Designing a minibinder against archaeal adenylate kinase

The target is adenylate kinase from Archaea: MNLVLLGPPGTGKGTIAKFIETTFKCTHVSTGDLLRDEVAKKTEIGLKVEPIMKDGKLVSDSIVLDILKKRLNEFNGYFILDGFPRNLAQGKMLDHLLDELKISLDVVLEIDSPVDVIVKRLSARRQCVDCKRIYGLDVPSKNEGLCDDCGGKTILRADDKPEIVEKRLNLYNETTKPLSDFYNEKGLLVKVDGNRTLQEIFSEVEKTLKKFESD

The starting binder has 94 residues: SLFFDLMDSARNKLADILNDENLSEKEKEKKLEELAEQYFNFGDDLYGEDSEYANYMILIIEQAIEEARAAGGKEDPKDVFDRVLGDYKKFIKQ

This is the structural model for those sequences.
């Protein structure tokens, strides 16, 4: 099955994408990874976009679509698209691209969590600066501020501060709501309750996506 | 490396905003919020939400803004940024 993954920050979207990739044998396609690869390999596109990206600016949608088209032609199988589309205009451009390639989009999976739940979860999260282990409400460290595995310092990420999380969630909701409505009107949107543990989300995602599996 | 080029770009923008004599303090505050938001969103797009590089980008920029504003012009914003970045360099593998 071919899938687009949507979700606000703080829902573990990347981890869920990895789970889907291994469980359903889909290829995870991230436009950020593709752009970084073009820059690292100094391709014609990479040289063109490098100064834009070095200035922290997003590249044009047409360039992103060109790179995506190239990647989708390189493999024979199903994909999980992550990081694009992010708004309605990009969603329509993706539709046009997939029609051109004669590829069907089977499902758009949206991880849906209440704002206050995400804020509470992320504000409790701590990450070891040395081994990167993550602690939080579900898995607290034994000693506050210290990693159980390596004894390194655990810190609150800047993007996990409540005021930052609320700002990013509001921006996500403003830009993503029209995109979600667009896919819902096409009958493609499926929402997954993100107010759960990752293992519960994995179980729900597996059950939900099983019905789109074509064997 | 792209990460350190991004940090140099953010460093220069921070300094340009704080050293701009034509901006009111309210305008500087708004531009610093926009700077942080730009790199928070870009870091997620480029490196992924849970990647170590996205995490460190956010931590470095937010902390540098907080410390440079707290310095109130008594320290060069670029020196503040370099000190904050230096605290994270051992965790950034390039």

Every structure and binding outcome here comes from computational prediction, not from measurement.

The first candidate, F91Q, is predicted to be binding-neutral. On binder helix 4, F91 only grazes the target's V129, D130 and K132, and glutamine makes no steady contact, so there seems little to lose. The starting design remains the running best.

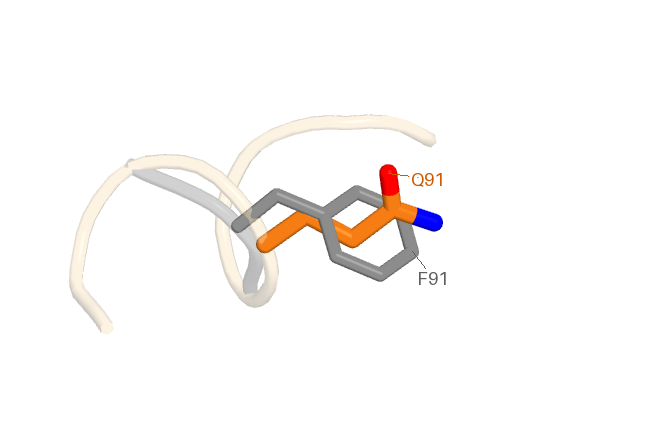
F91Q, with the old binder laid onto the new pose, the old side chain gray and the new one orange; target residues are blue in close-ups, but none is near enough to draw here. Dashes in these pictures mark polar contacts in a single prediction; the text goes by what most predictions agree on, which may be fewer bonds.

Our calculations indicate that F42Y disfavors complex formation. On binder helix 2, F42 rests against the target's M53, G56, K57 and L58. An added hydroxyl may fit poorly there, but the modelled complex is too uncertain to show why. F42 stays.

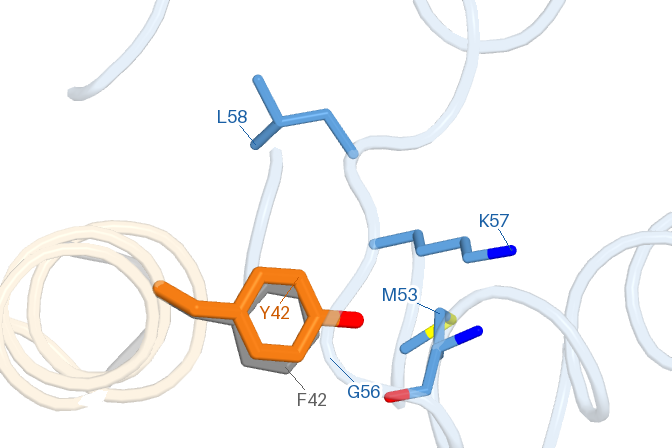
F42Y with target residues M53, G56, K57 and L58.

Relative to the running best, F40R/D45Q is predicted to favor complex formation. Both sit on binder helix 2. Where F40 brushes the target's I164 and R168, arginine forms a salt bridge with target D159 and lies against R168 despite their like charges. Glutamine at 45 gives up a salt bridge to target R86, keeps contact with L58, adds L35 and V59, and hydrogen bonds to the V59 backbone. A neutral amide plausibly suits those nonpolar neighbors, but neither substitution can be credited alone. Both carry forward.

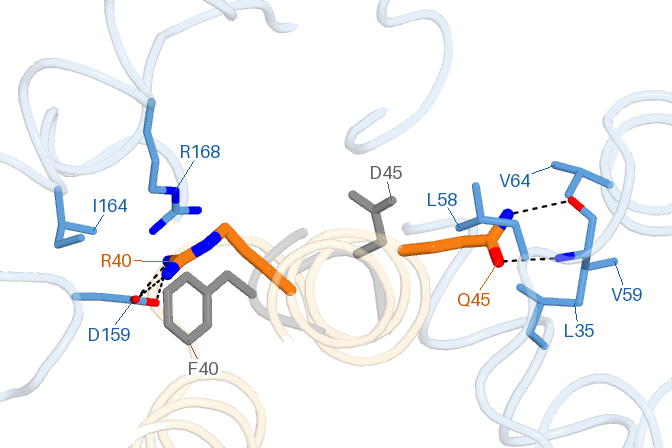
F40R/D45Q with target residues including L35, L58, V59, D159 and R168.

The computed effect of N55W on binding is null. On binder helix 3, tryptophan keeps asparagine's contact with target R157 but loses the hydrogen bond. Its larger surface may make up the difference. N55 stays.

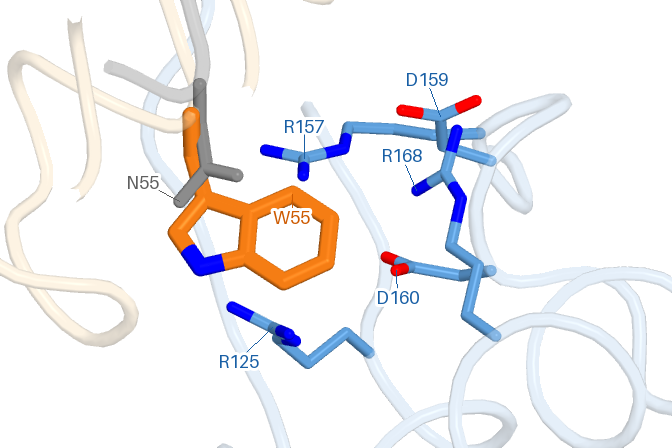
N55W with target residues including R125, R157 and D159.

L59D is a large predicted gain for binding. The leucine on binder helix 3 touches target A158, whereas aspartate lies against target R157 and forms a salt bridge with it. A negative charge appears to suit this arginine far better than a hydrocarbon does. This candidate becomes the running best.

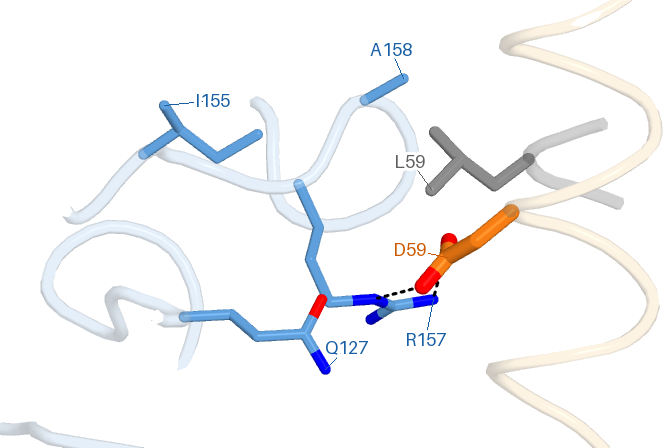
L59D with target residues Q127, I155, R157 and A158.

Our calculations indicate that F42H disfavors complex formation. Histidine hydrogen bonds to the backbone of target G56 and reaches L58, but loses M53. Binder helix 1 also loses its salt bridges to target K54 and D55. Together with the tyrosine result, this suggests a preference for a wholly nonpolar ring, and F42 stays.

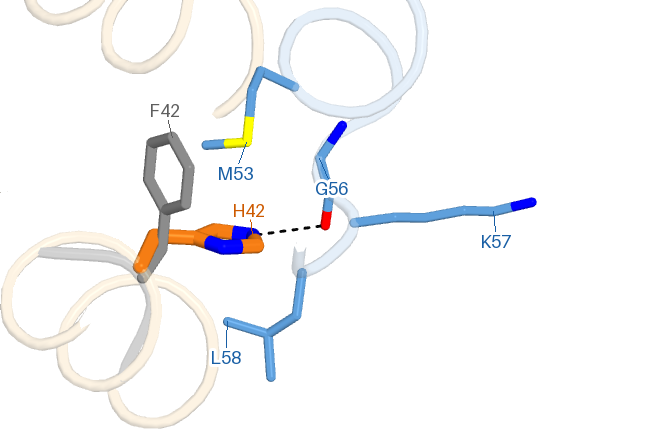
F42H with target residues M53, G56, K57 and L58.

Relative to the running best, D59H seems to disfavor the modelled complex. Histidine still touches target R157 and hydrogen bonds to D159, but the R157 salt bridge disappears, as does the one between binder R40 and target D159. Charge probably matters more here than contact alone, and D59 stays.

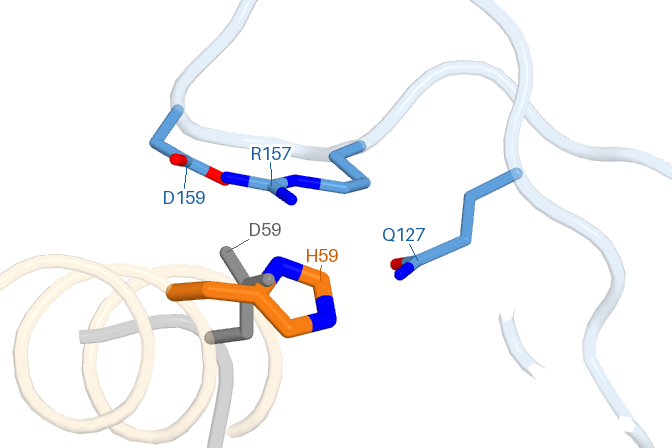
D59H with target residues Q127, R157 and D159.

The predicted effect of D44E/Y56A on binding is strongly unfavorable. On binder helix 2, the longer acid switches its salt bridge from target R168 to R86. On helix 3, alanine loses the tyrosine's contact with target K132. This candidate alone cannot separate the two effects, and neither substitution is kept.

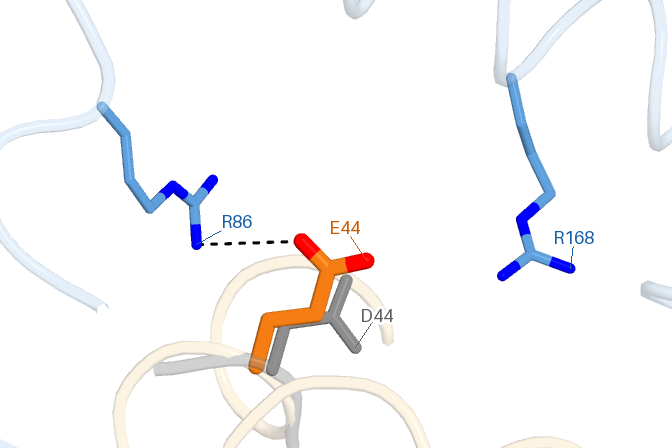
D44E with target residues R86 and R168.

Y88D is a large predicted loss for binding. The tyrosine on binder helix 4 lies against target K132, and aspartate replaces that contact with a salt bridge. Pairing charges apparently cannot make up for a broad ring beside lysine's long hydrocarbon stem. Y88 stays.

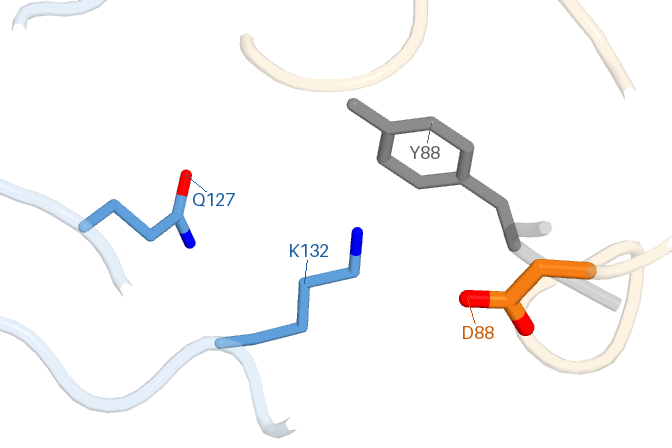
Y88D with target residues Q127 and K132.

Our calculations indicate that D44E alone is neutral toward complex formation. Its salt bridge again moves from target R168 to R86, and the running best is unchanged. This points to Y56A, with its lost contact to target K132, as the likely cause of the earlier pair's large drop.

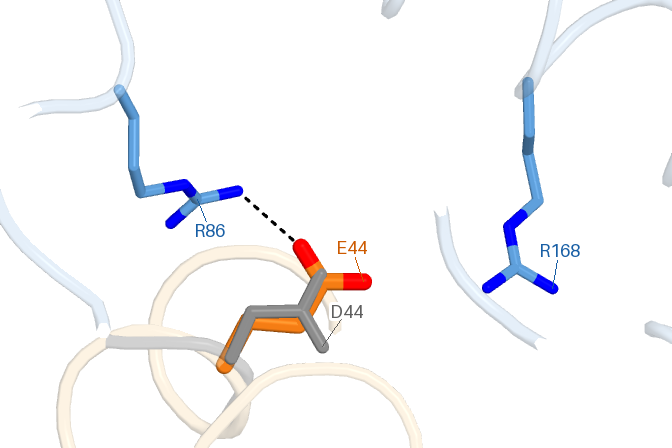
D44E on its own, with target residues R86 and R168.

Relative to the running best, Y88Q is predicted to strongly disfavor complex formation. Glutamine makes no lasting contact with the target. Both a charged and a neutral polar replacement fare badly, strengthening the case for a ring beside target K132. The binder keeps Y88.

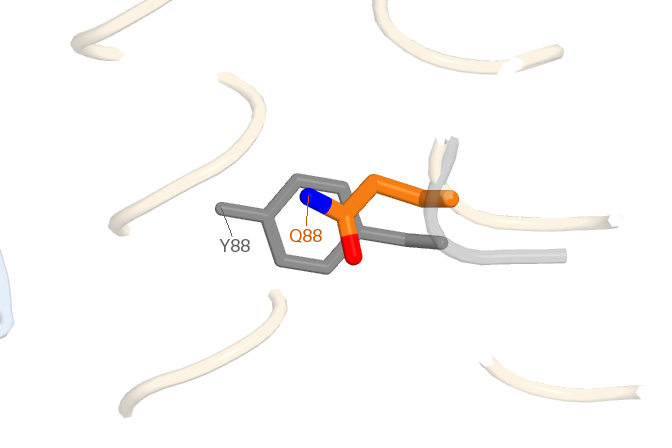
Y88Q, with the old binder laid onto the new pose and no target residue near enough to draw.

The computed effect of S9R/N41Y on binding is strongly unfavorable. On binder helix 1, serine's hydrogen bond to the target K54 backbone gives way to an arginine that touches G56 and engages D55 through a salt bridge and a backbone hydrogen bond. On helix 2, tyrosine firms up a marginal contact with target L58. However, binder K13 loses both its links to target D55, so arginine may simply displace an existing partner. Neither substitution is tested alone, and both are dropped.

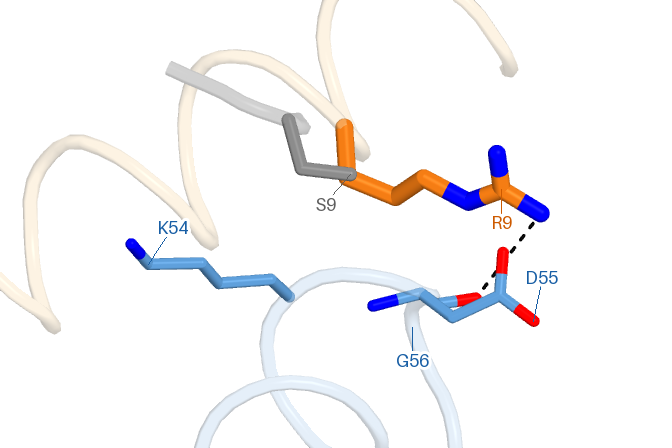
S9R with target residues K54, D55 and G56.

R40A/F42V is a large predicted loss for binding. Alanine gives up the salt bridge to target D159 and the contact with R168, while valine keeps target G56 and K57 but no longer reaches M53. Either shortened side chain could be responsible, and neither carries forward.

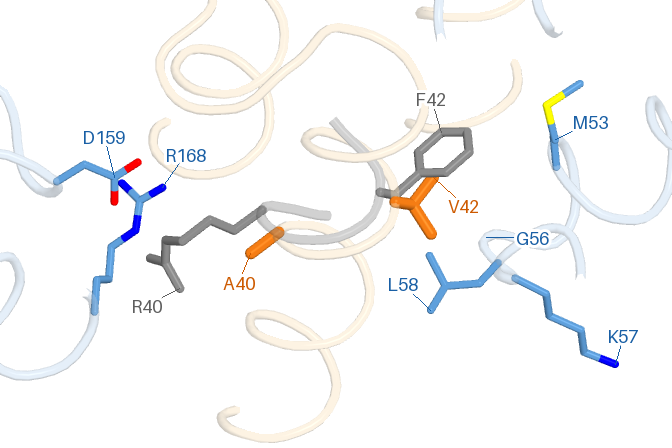
R40A/F42V with target residues including M53, G56, K57, D159 and R168.

Our calculations indicate that Q38E/D44E disfavors complex formation. On binder helix 2, Q38 hydrogen bonds to the backbones of target D55 and G56, whereas glutamate only skims G56. Binder K13 also loses its salt bridge to target D55. D44E makes the same partner swap that is neutral alone, so Q38E is the likelier cause, perhaps because it puts a negative charge in place of a hydrogen bond donor near an aspartate. The pair is dropped.

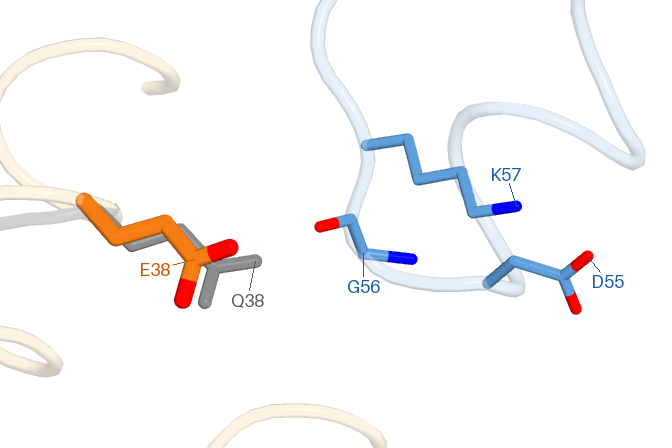
Q38E with target residues D55, G56 and K57.

Relative to the running best, I58T/D87E seems to leave predicted binding unaffected. On binder helix 3, threonine loosens isoleucine's contact with target D159, and on helix 4, glutamate loses a faint contact with target K132. Neither contact appears decisive, and the running best stands.

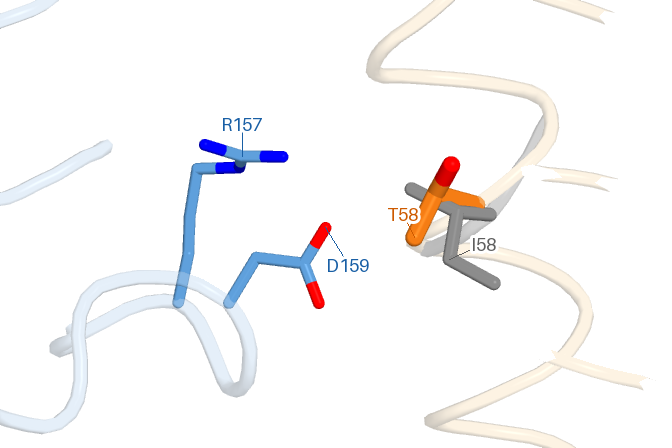
I58T with target residues R157 and D159.

The predicted effect of L6I on binding is favorable. On binder helix 1, leucine touches target M53 and K54, while isoleucine touches only K54. Binder L2 shifts from target R36 to K54, and binder S9 moves its hydrogen bond from the target's K54 backbone to D55. The same shifts occur in poorer candidates, so the contacts do not explain the gain. L6I is kept.

The overall best design carries L6I/F40R/D45Q/L59D and is predicted to bind far better than the start: SLFFDIMDSARNKLADILNDENLSEKEKEKKLEELAEQYRNFGDQLYGEDSEYANYMIDIIEQAIEEARAAGGKEDPKDVFDRVLGDYKKFIKQ

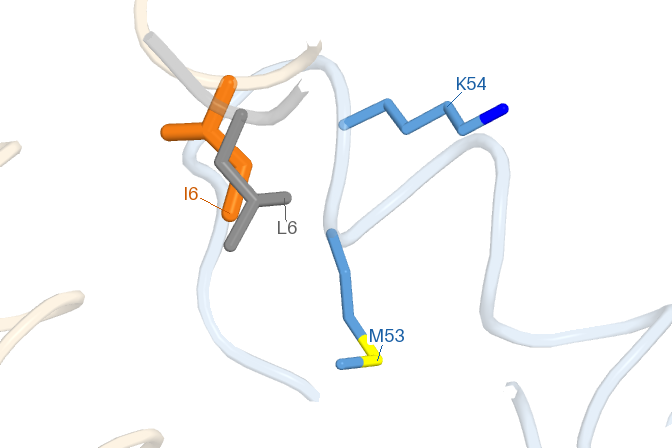
L6I with target residues M53 and K54.



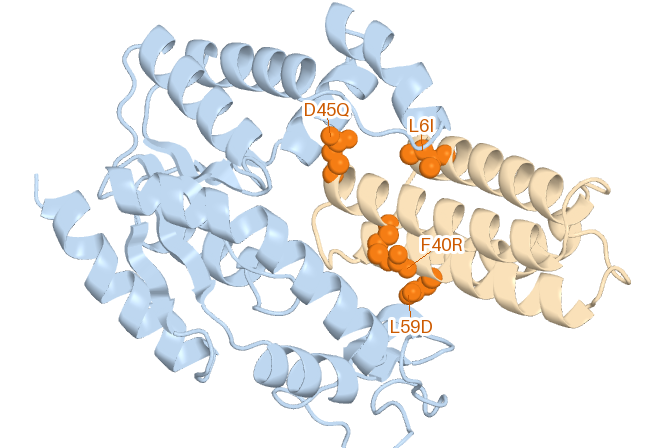
The final complex, with the target pale blue, the binder pale orange and side chains that differ from the start as orange spheres.

Against this target, the predictions favor a binder with well-placed aromatic rings: phenylalanine at 42 against target M53, G56 and K57, and tyrosine at 88, and probably at 56, against target K132. They also favor aspartate at binder position 59 to pair with target R157. Arginine at 40 and glutamine at 45 are favored as a pair, facing target D159 and the nonpolar L35, L58 and V59 respectively. Along the target's K54 to G56 stretch, the preferred binder has isoleucine at 6 and keeps the polar contacts of its Q38 and K13.

Binder positions 44, 55, 58, 87 and 91 appear to tolerate the substitutions tried. The predictions argue against polar rings at 42, histidine at 59, an acid at 38, and trading the rings beside target K132 for smaller side chains, even when the trade brings a new salt bridge.